# Nanobody design against a Laroyevirus minor tail protein

The starting design was a 122-residue nanobody set against a helix of the minor tail protein from an unclassified Laroyevirus. The target sequence may represent just one domain.

Target: MSHDANPVRAAYVKQYAVEGAEVHYLHPHGKVRGVITRTTDASVWVKLELPGGQAPTFRFTQRETGEYVMSGKGKYGPTLNFTADPKYYGTL

Starting nanobody: QVQLQESGGGLVQAGGSLRLSCAASGNISSSSAMGWYRQAPGKEREFVAGIVNPRLILYADSVKGRFTISRDNAKNTVYLQMNSLKPEDTAVYYCAVYSADFSRGGKLYDYWGQGTQVTVSS

Predicted complex (target, then binder):
């Protein structure tokens, strides 16, 4: 197993990565809100509300440490924060 | 605020058993995940065992069938029962807890204990 791997942390975070979950990521000018629209074992697709009113969908892939990183942005790309409503984590 | 204290380490002969405990000085909700990790001298920290939720318990391949993780929520304590110990199990064992704080936007908090030494002599 990789020295960076954290299977417990990764599985814990994955419980919140469900379709319909509200998420956000932080950039210098504020939070970018989004909603997960599709999931696979390793990835989620997030419809992000960008400045200017567009809402494109981006793929985020889970690191071995558990964070979801925007695909195609390299190892330092934006990661997701989950704005979990208590009702969401009860479905797992 | 959660603080973790490991105990139960020590010196034991190969083939022996030890039970590690991790006591929390705050609330560990049943929704929190926890794990045990270990680090031998000169090696990187590695995963040992974890409880993600009551239906999902994980073990590293090297400890399956020998180690058992469990929780006692009434005592706010988690355990690692280590049987059939081998010299390669020698390490400092760390308890970790992973918890989301929904009052702060679902921020993930990592809590770590200070570690307890396990030494298995051949």
């Amino acid at each position: 197993m990789s020295h960076d791997a954290n299977p417990v942390r990764a599985a814990y975070v994955k419980q919140y990565a469900v379709e319909g979950a509200e998420v956000h990521y932080l950039h210098p000018h504020g939070k970018v809100r989004g909603v997960i629209t599709r999931t696979t074992d390793a990835s989620v697709w997030v419809k992000l509300e960008l400045p200017g009113g567009q809402a494109p969908t981006f793929r985020f892939t889970q690191r071995e440490t558990g964070e979801y990183v925007m695909s195609g942005k390299g190892k330092y790309g934006p990661t997701l924060n989950f704005t979990a409503d208590p009702k969401y984590y009860g479905t797992l | 605020q959660v603080q973790l204290q490991e105990s139960g380490g020590g010196l034991v002969q190969a083939g022996g058993s030890l039970r590690l405990s991790c006591a929390a000085s705050g609330n560990i909700s049943s929704s929190s995940a926890m794990g045990w990790y270990r680090q031998a001298p000169g090696k990187e920290r590695e995963f040992v065992a974890g409880i993600v939720n009551p239906r999902l318990i994980l073990y590293a391949d090297s400890v399956k069938g020998r180690f058992t993780i469990s929780r006692d929520n009434a005592k706010n304590t988690v355990y690692l029962q280590m049987n059939s110990l081998k010299p390669e199990d020698t390490a400092v064992y760390y308890c970790a807890v992973y918890s989301a704080d929904f009052s702060r936007g679902g921020k993930l908090y990592d809590y770590w204990g200070q570690g307890t030494q396990v030494t298995v002599s051949s």

Numbering is sequential along each chain, without an antibody scheme. All structures and binding effects here were computed rather than measured, and may be mistaken.

The nanobody's framework met target H3, N6, P7 and V8, while CDR2 lay along the helix as far as target Q15. CDR1 touched target Y12, and CDR3 spanned target N6 to Y16 and reached A84. Each round changed the parent, the best design up to then.

## Round 1: V52F/D110Q

Predicted engagement of the target by the V52F/D110Q variant waned sharply, and the parent stayed. In the parent, CDR2's V52 had nestled against target V8, A11 and Y12, and CDR3's D110 had formed a salt bridge with target R9. The variant could not be placed reliably. Crowding by phenylalanine, loss of the charge, or both may have been responsible.

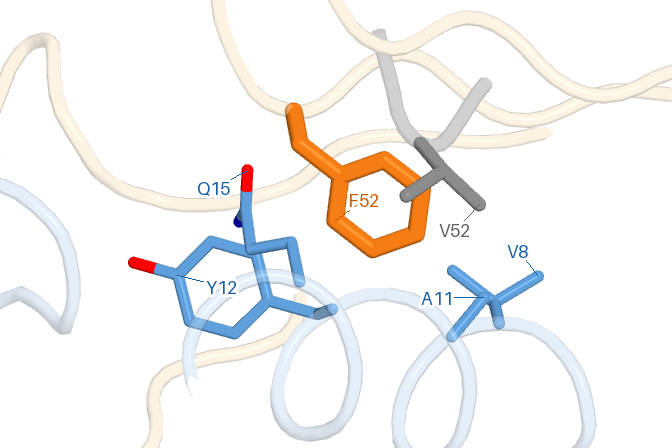
V52F beside target V8, A11, Y12 and Q15, with the old side chain gray, the new one orange and target residues blue. Dashes in these pictures mark polar contacts in a single prediction; the description keeps to bonds found in a majority of the models.

## Round 2: Y98S/L108F

Y98S/L108F was predicted to be binding-neutral and was not kept. In CDR3, serine gave up Y98's hydrogen bond to target N6 and its packing against V8 and R9, retaining Y12. F108 left target R9, kept Y12 and added V13, Y16 and F82. The new aromatic packing may have offset the losses.

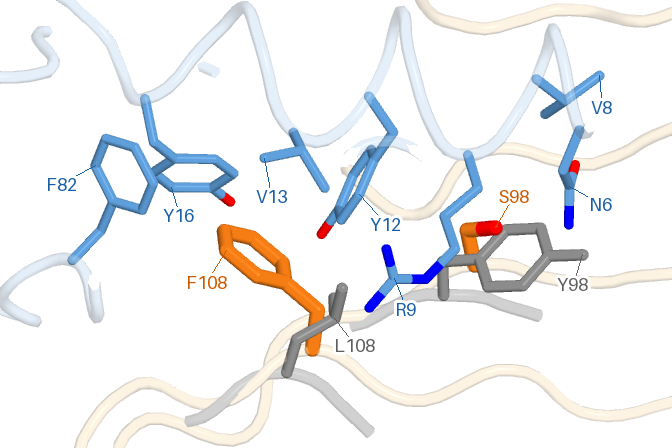
Y98S/L108F among target N6, V8, R9, Y12, V13, Y16 and F82.

## Round 3: K107I

The K107I mutant looked like a wash in the prediction, so the parent stood. Neither lysine nor isoleucine at this CDR3 position made lasting contact with the target, which probably explains the indifference.

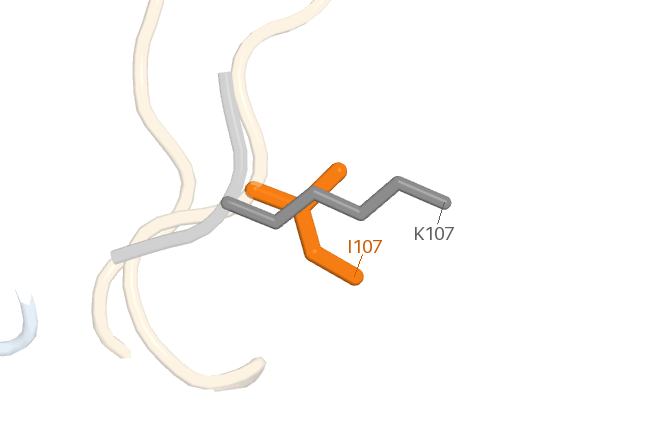
K107I, with no target residue near enough to draw.

## Round 4: A100Y/K107I

With A100Y/K107I, the binder was expected to bind more strongly, and it became the parent. In CDR3, Y100 kept alanine's backbone hydrogen bond and packing with target Y12, and extended to V13, Y16 and F82. Its ring suited this largely aromatic patch. I107 still made no steady contact and had been neutral alone, so A100Y probably supplied the gain.

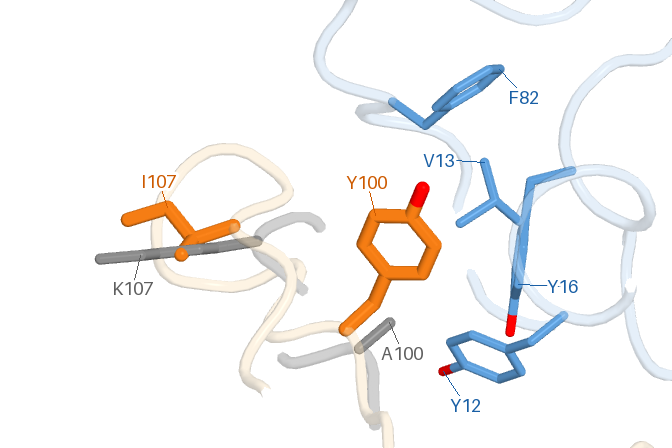
A100Y/K107I with target Y12, V13, Y16 and F82.

## Round 5: S31T

Carrying S31T, the binder was predicted to be no different from the parent, which stayed. Serine and threonine at this CDR1 position both only grazed target Y12 and Y16, so the extra methyl group apparently found little to do.

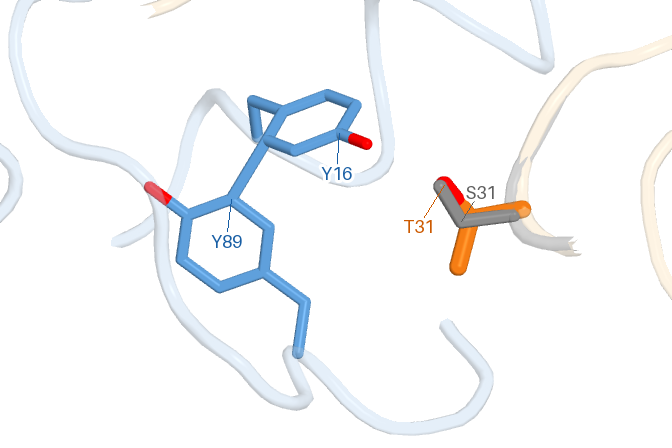
S31T near target Y16 and Y89.

## Round 6: F102H

Modelled engagement by the F102H variant persisted essentially unchanged, and the change was not adopted. CDR3's F102 had rested against target Y16 and the stretch from F82 to D85. Histidine kept Y16 and A84 and picked up Y89, suggesting that a smaller, more polar ring could serve equally well.

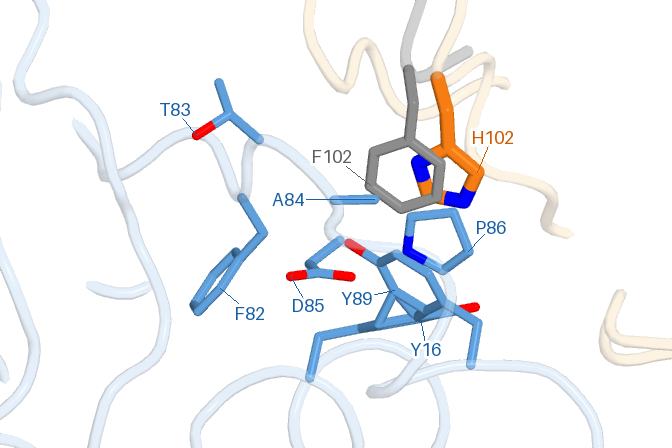
F102H with target Y16, F82 through P86, and Y89.

## Round 7: D110L

D110L was a large predicted loss for binding and was discarded. Leucine could not form the salt bridge to target R9 and made no steady contact in its place. Packing against target N6 also shifted from the binder's Y37 to its Y98. The charge pair appeared important, which may partly explain round 1.

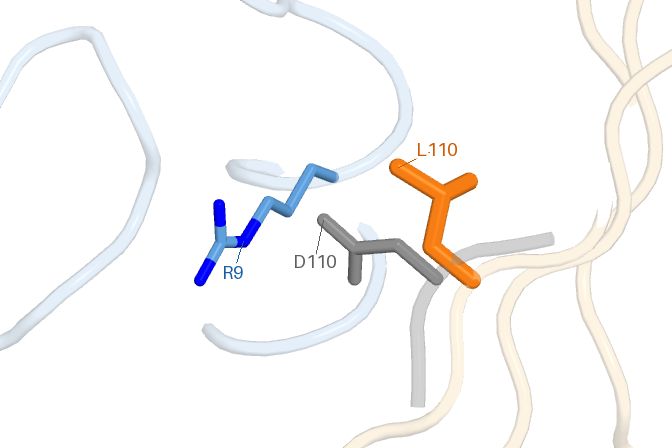
D110L beside target R9.

## Round 8: R55Y/Y100D

The R55Y/Y100D mutant looked like a major step backward in the prediction and was dropped. CDR2 position 55 stayed off the target with either residue. D100 kept its hold on target Y12 and added a hydrogen bond there, but lost V13, Y16 and F82. Replacing a ring with a short, charged group on that patch was the likelier cause, though neither change was tried alone.

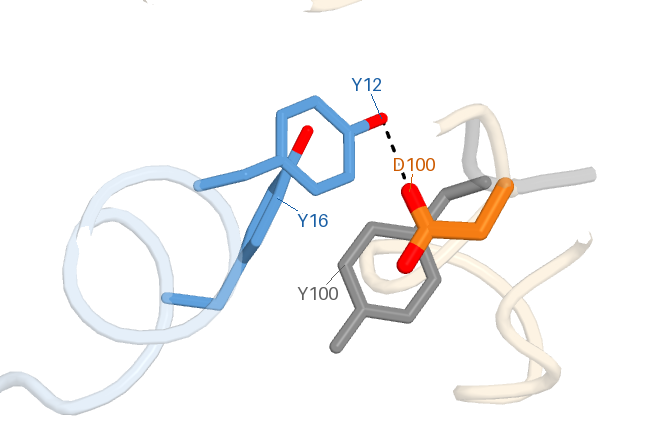
Y100D with target Y12 and Y16, the old binder laid onto the new pose.

## Round 9: G50L/F102M

With G50L/F102M, the binder was expected to bind far less strongly, and the parent remained. CDR2's G50 had skimmed target V8, while F102 had covered target Y16 and F82 through D85. No dependable pose emerged for the variant. Leucine may have lacked room where glycine sat, but methionine's share could not be separated.

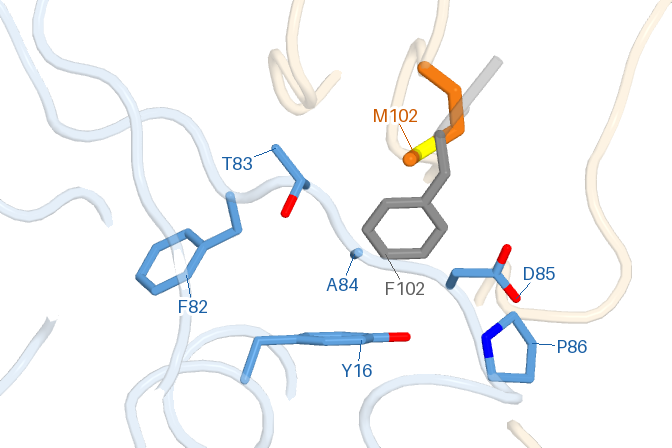
F102M with target Y16 and F82 through P86.

## Round 10: Y98F/F102H

Carrying Y98F/F102H, the binder was predicted to be stronger than the parent and replaced it. F98 lost the hydrogen bond to target N6 and the contact with Y12, but packed against N6, V8 and R9. Framework Y37 gained target V8, and H102 lay against target Y16 and P86. Because F102H alone had been neutral on this parent, Y98F probably mattered more, perhaps by letting nonpolar surfaces settle around target V8.

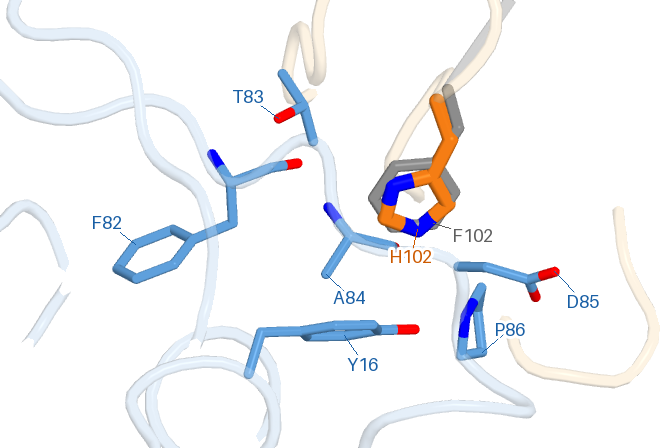
F102H with target Y16 and F82 through P86.

## Round 11: V52Y/L58Y

Predicted engagement by the V52Y/L58Y variant fell steeply, leaving the parent in place. In CDR2, V52 had sat against target A11 and Y12, with L58 brushing P7 and A11. The variant had no credible placement. As in round 1, a ring at position 52 may have crowded the helix, but both rounds included a second change.

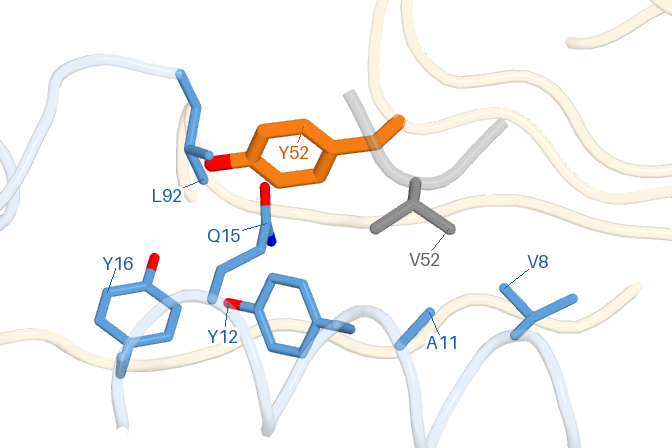
V52Y near target V8, A11, Y12, Q15, Y16 and L92, the variant laid onto the earlier design's pose.

## Round 12: F98L

F98L was a heavy loss for predicted binding and was not kept. Leucine retained target V8 and R9 but exchanged N6 for Y12, and the binder's Y37 lost target V8. A flat ring may fit here better than a branched chain. Serine had been tolerated in round 2, but on an earlier parent and with possible compensation from L108F.

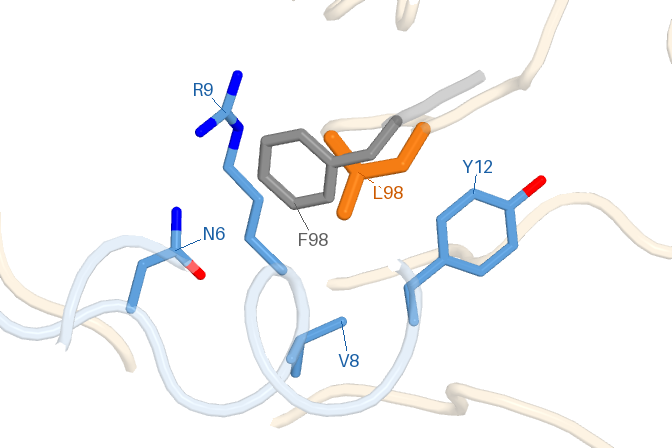
F98L with target N6, V8, R9 and Y12.

## Round 13: Y100R/G106P

The Y100R/G106P mutant looked like a step backward in the model and was set aside. R100 kept target Y12 and Y16 and hydrogen-bonded to the backbone of F82, but no longer packed against V13 or F82. In the same loop, P106 pressed against target N81, which glycine had only skirted. Lost aromatic packing or a stiffened CDR3 could explain the decline.

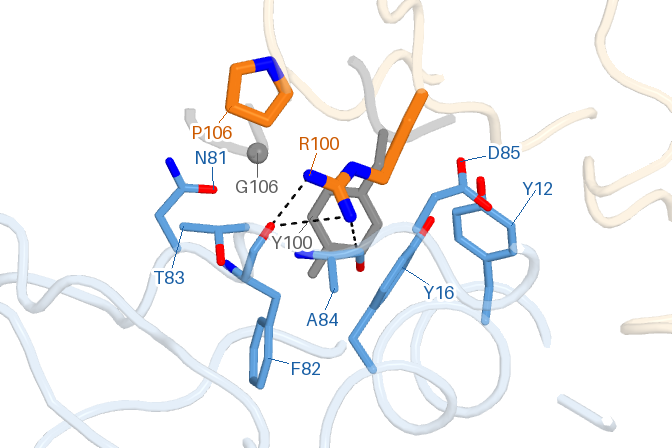
Y100R/G106P with target Y12, Y16 and N81 through D85.

## Round 14: H102R

With H102R, the binder was expected to bind about as strongly, so histidine stayed. Arginine gave up the packing against target Y16 and P86, making only glancing contact with A84 and P86. That packing evidently contributed little.

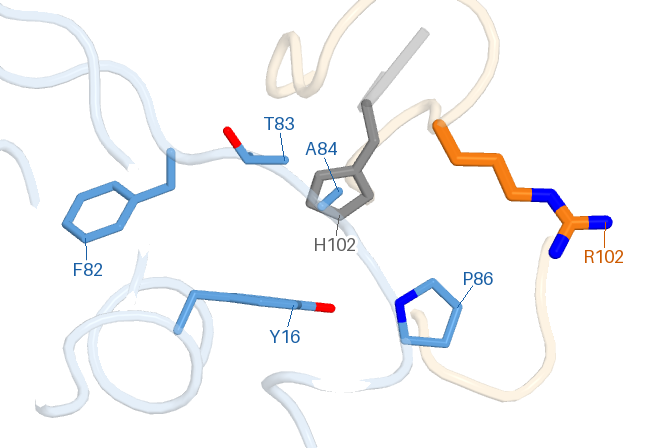
H102R near target Y16, F82, T83, A84 and P86.

## Round 15: S31T

Carrying S31T, the binder was predicted to be stronger this time and became the parent. Where serine had grazed target Y12 and Y16, threonine leaned against Y89. CDR2's N53 and P54 also reached target Y89, and N53 added G90. The same change had been neutral in round 5, so its value seemed to depend on the intervening Y98F/F102H, which may have brought this target loop within reach.

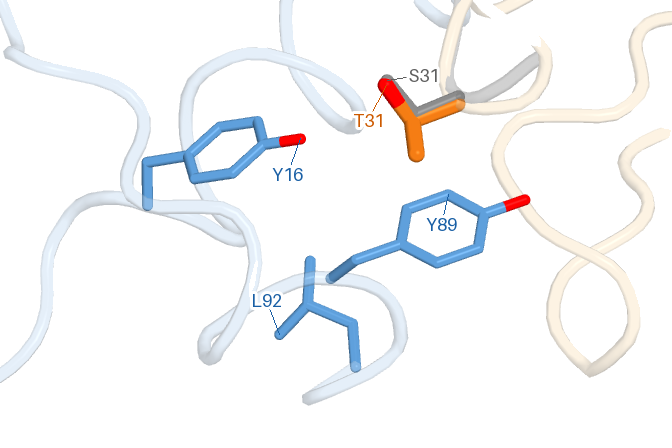
S31T with target Y16, Y89 and L92.

## Round 16: S30N/L58Q

Modelled engagement by the S30N/L58Q variant dropped sharply, and the parent was retained. CDR1 position 30 lost its faint contact with target Y89. Q58 packed against target P7 and hydrogen-bonded to the backbone of V8, both of which leucine had only brushed, and the binder's L56 gained target A11. However, Y37 lost its packing against target V8 and its hydrogen bond to that backbone, while V52 lost target A11. Glutamine may have disturbed better contacts than it made, though S30N could have contributed.

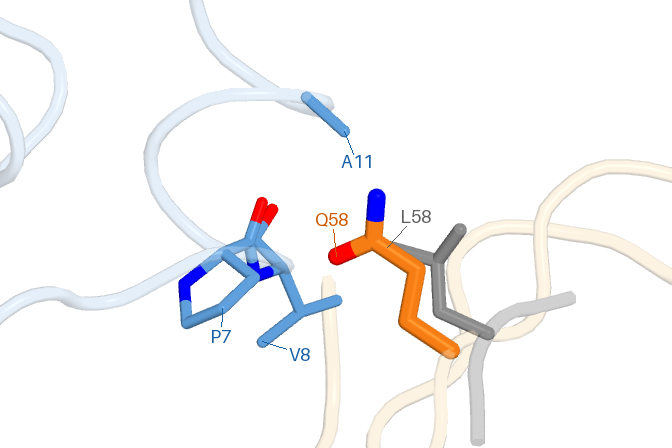
L58Q with target P7, V8 and A11.

## The final design

The best design came from round 15 and carried S31T/Y98F/A100Y/F102H/K107I. It was predicted to bind far better than the start, with a confidently modelled interface.

Final nanobody: QVQLQESGGGLVQAGGSLRLSCAASGNISSTSAMGWYRQAPGKEREFVAGIVNPRLILYADSVKGRFTISRDNAKNTVYLQMNSLKPEDTAVYYCAVFSYDHSRGGILYDYWGQGTQVTVSS

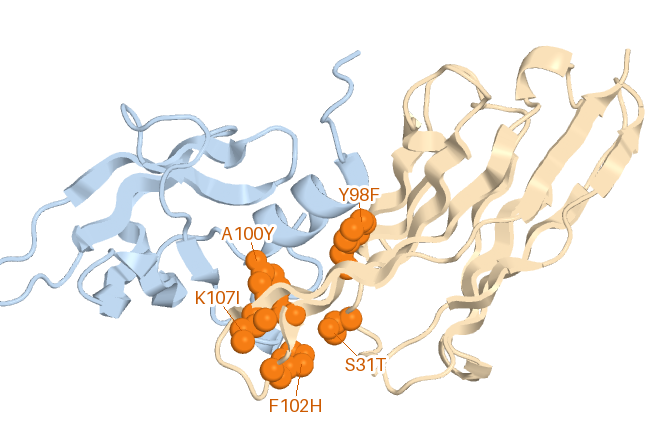
The whole final complex, with the target pale blue, the binder pale orange and side chains that differ from the start as orange spheres.

## What this target wants

The predictions favored close packing along the target helix, anchored by a charge pair. That meant an acidic residue at binder position 110 for target R9, phenylalanine at 98 against target N6, V8 and R9, and tyrosine at 100 over target Y12, V13, Y16 and F82. With that core present, threonine at 31 extended the interface to target Y89. Framework Y37, E44 and F47 held the target's N-terminal end but were never varied.

Binder position 102 tolerated phenylalanine, histidine or arginine, and 107 accepted lysine or isoleucine. The predictions argued against leucine at 98 or 110. Less certainly, since these changes came in pairs, they disfavored a charge at 100, added bulk at 50 or 52, and tyrosine or glutamine at 58.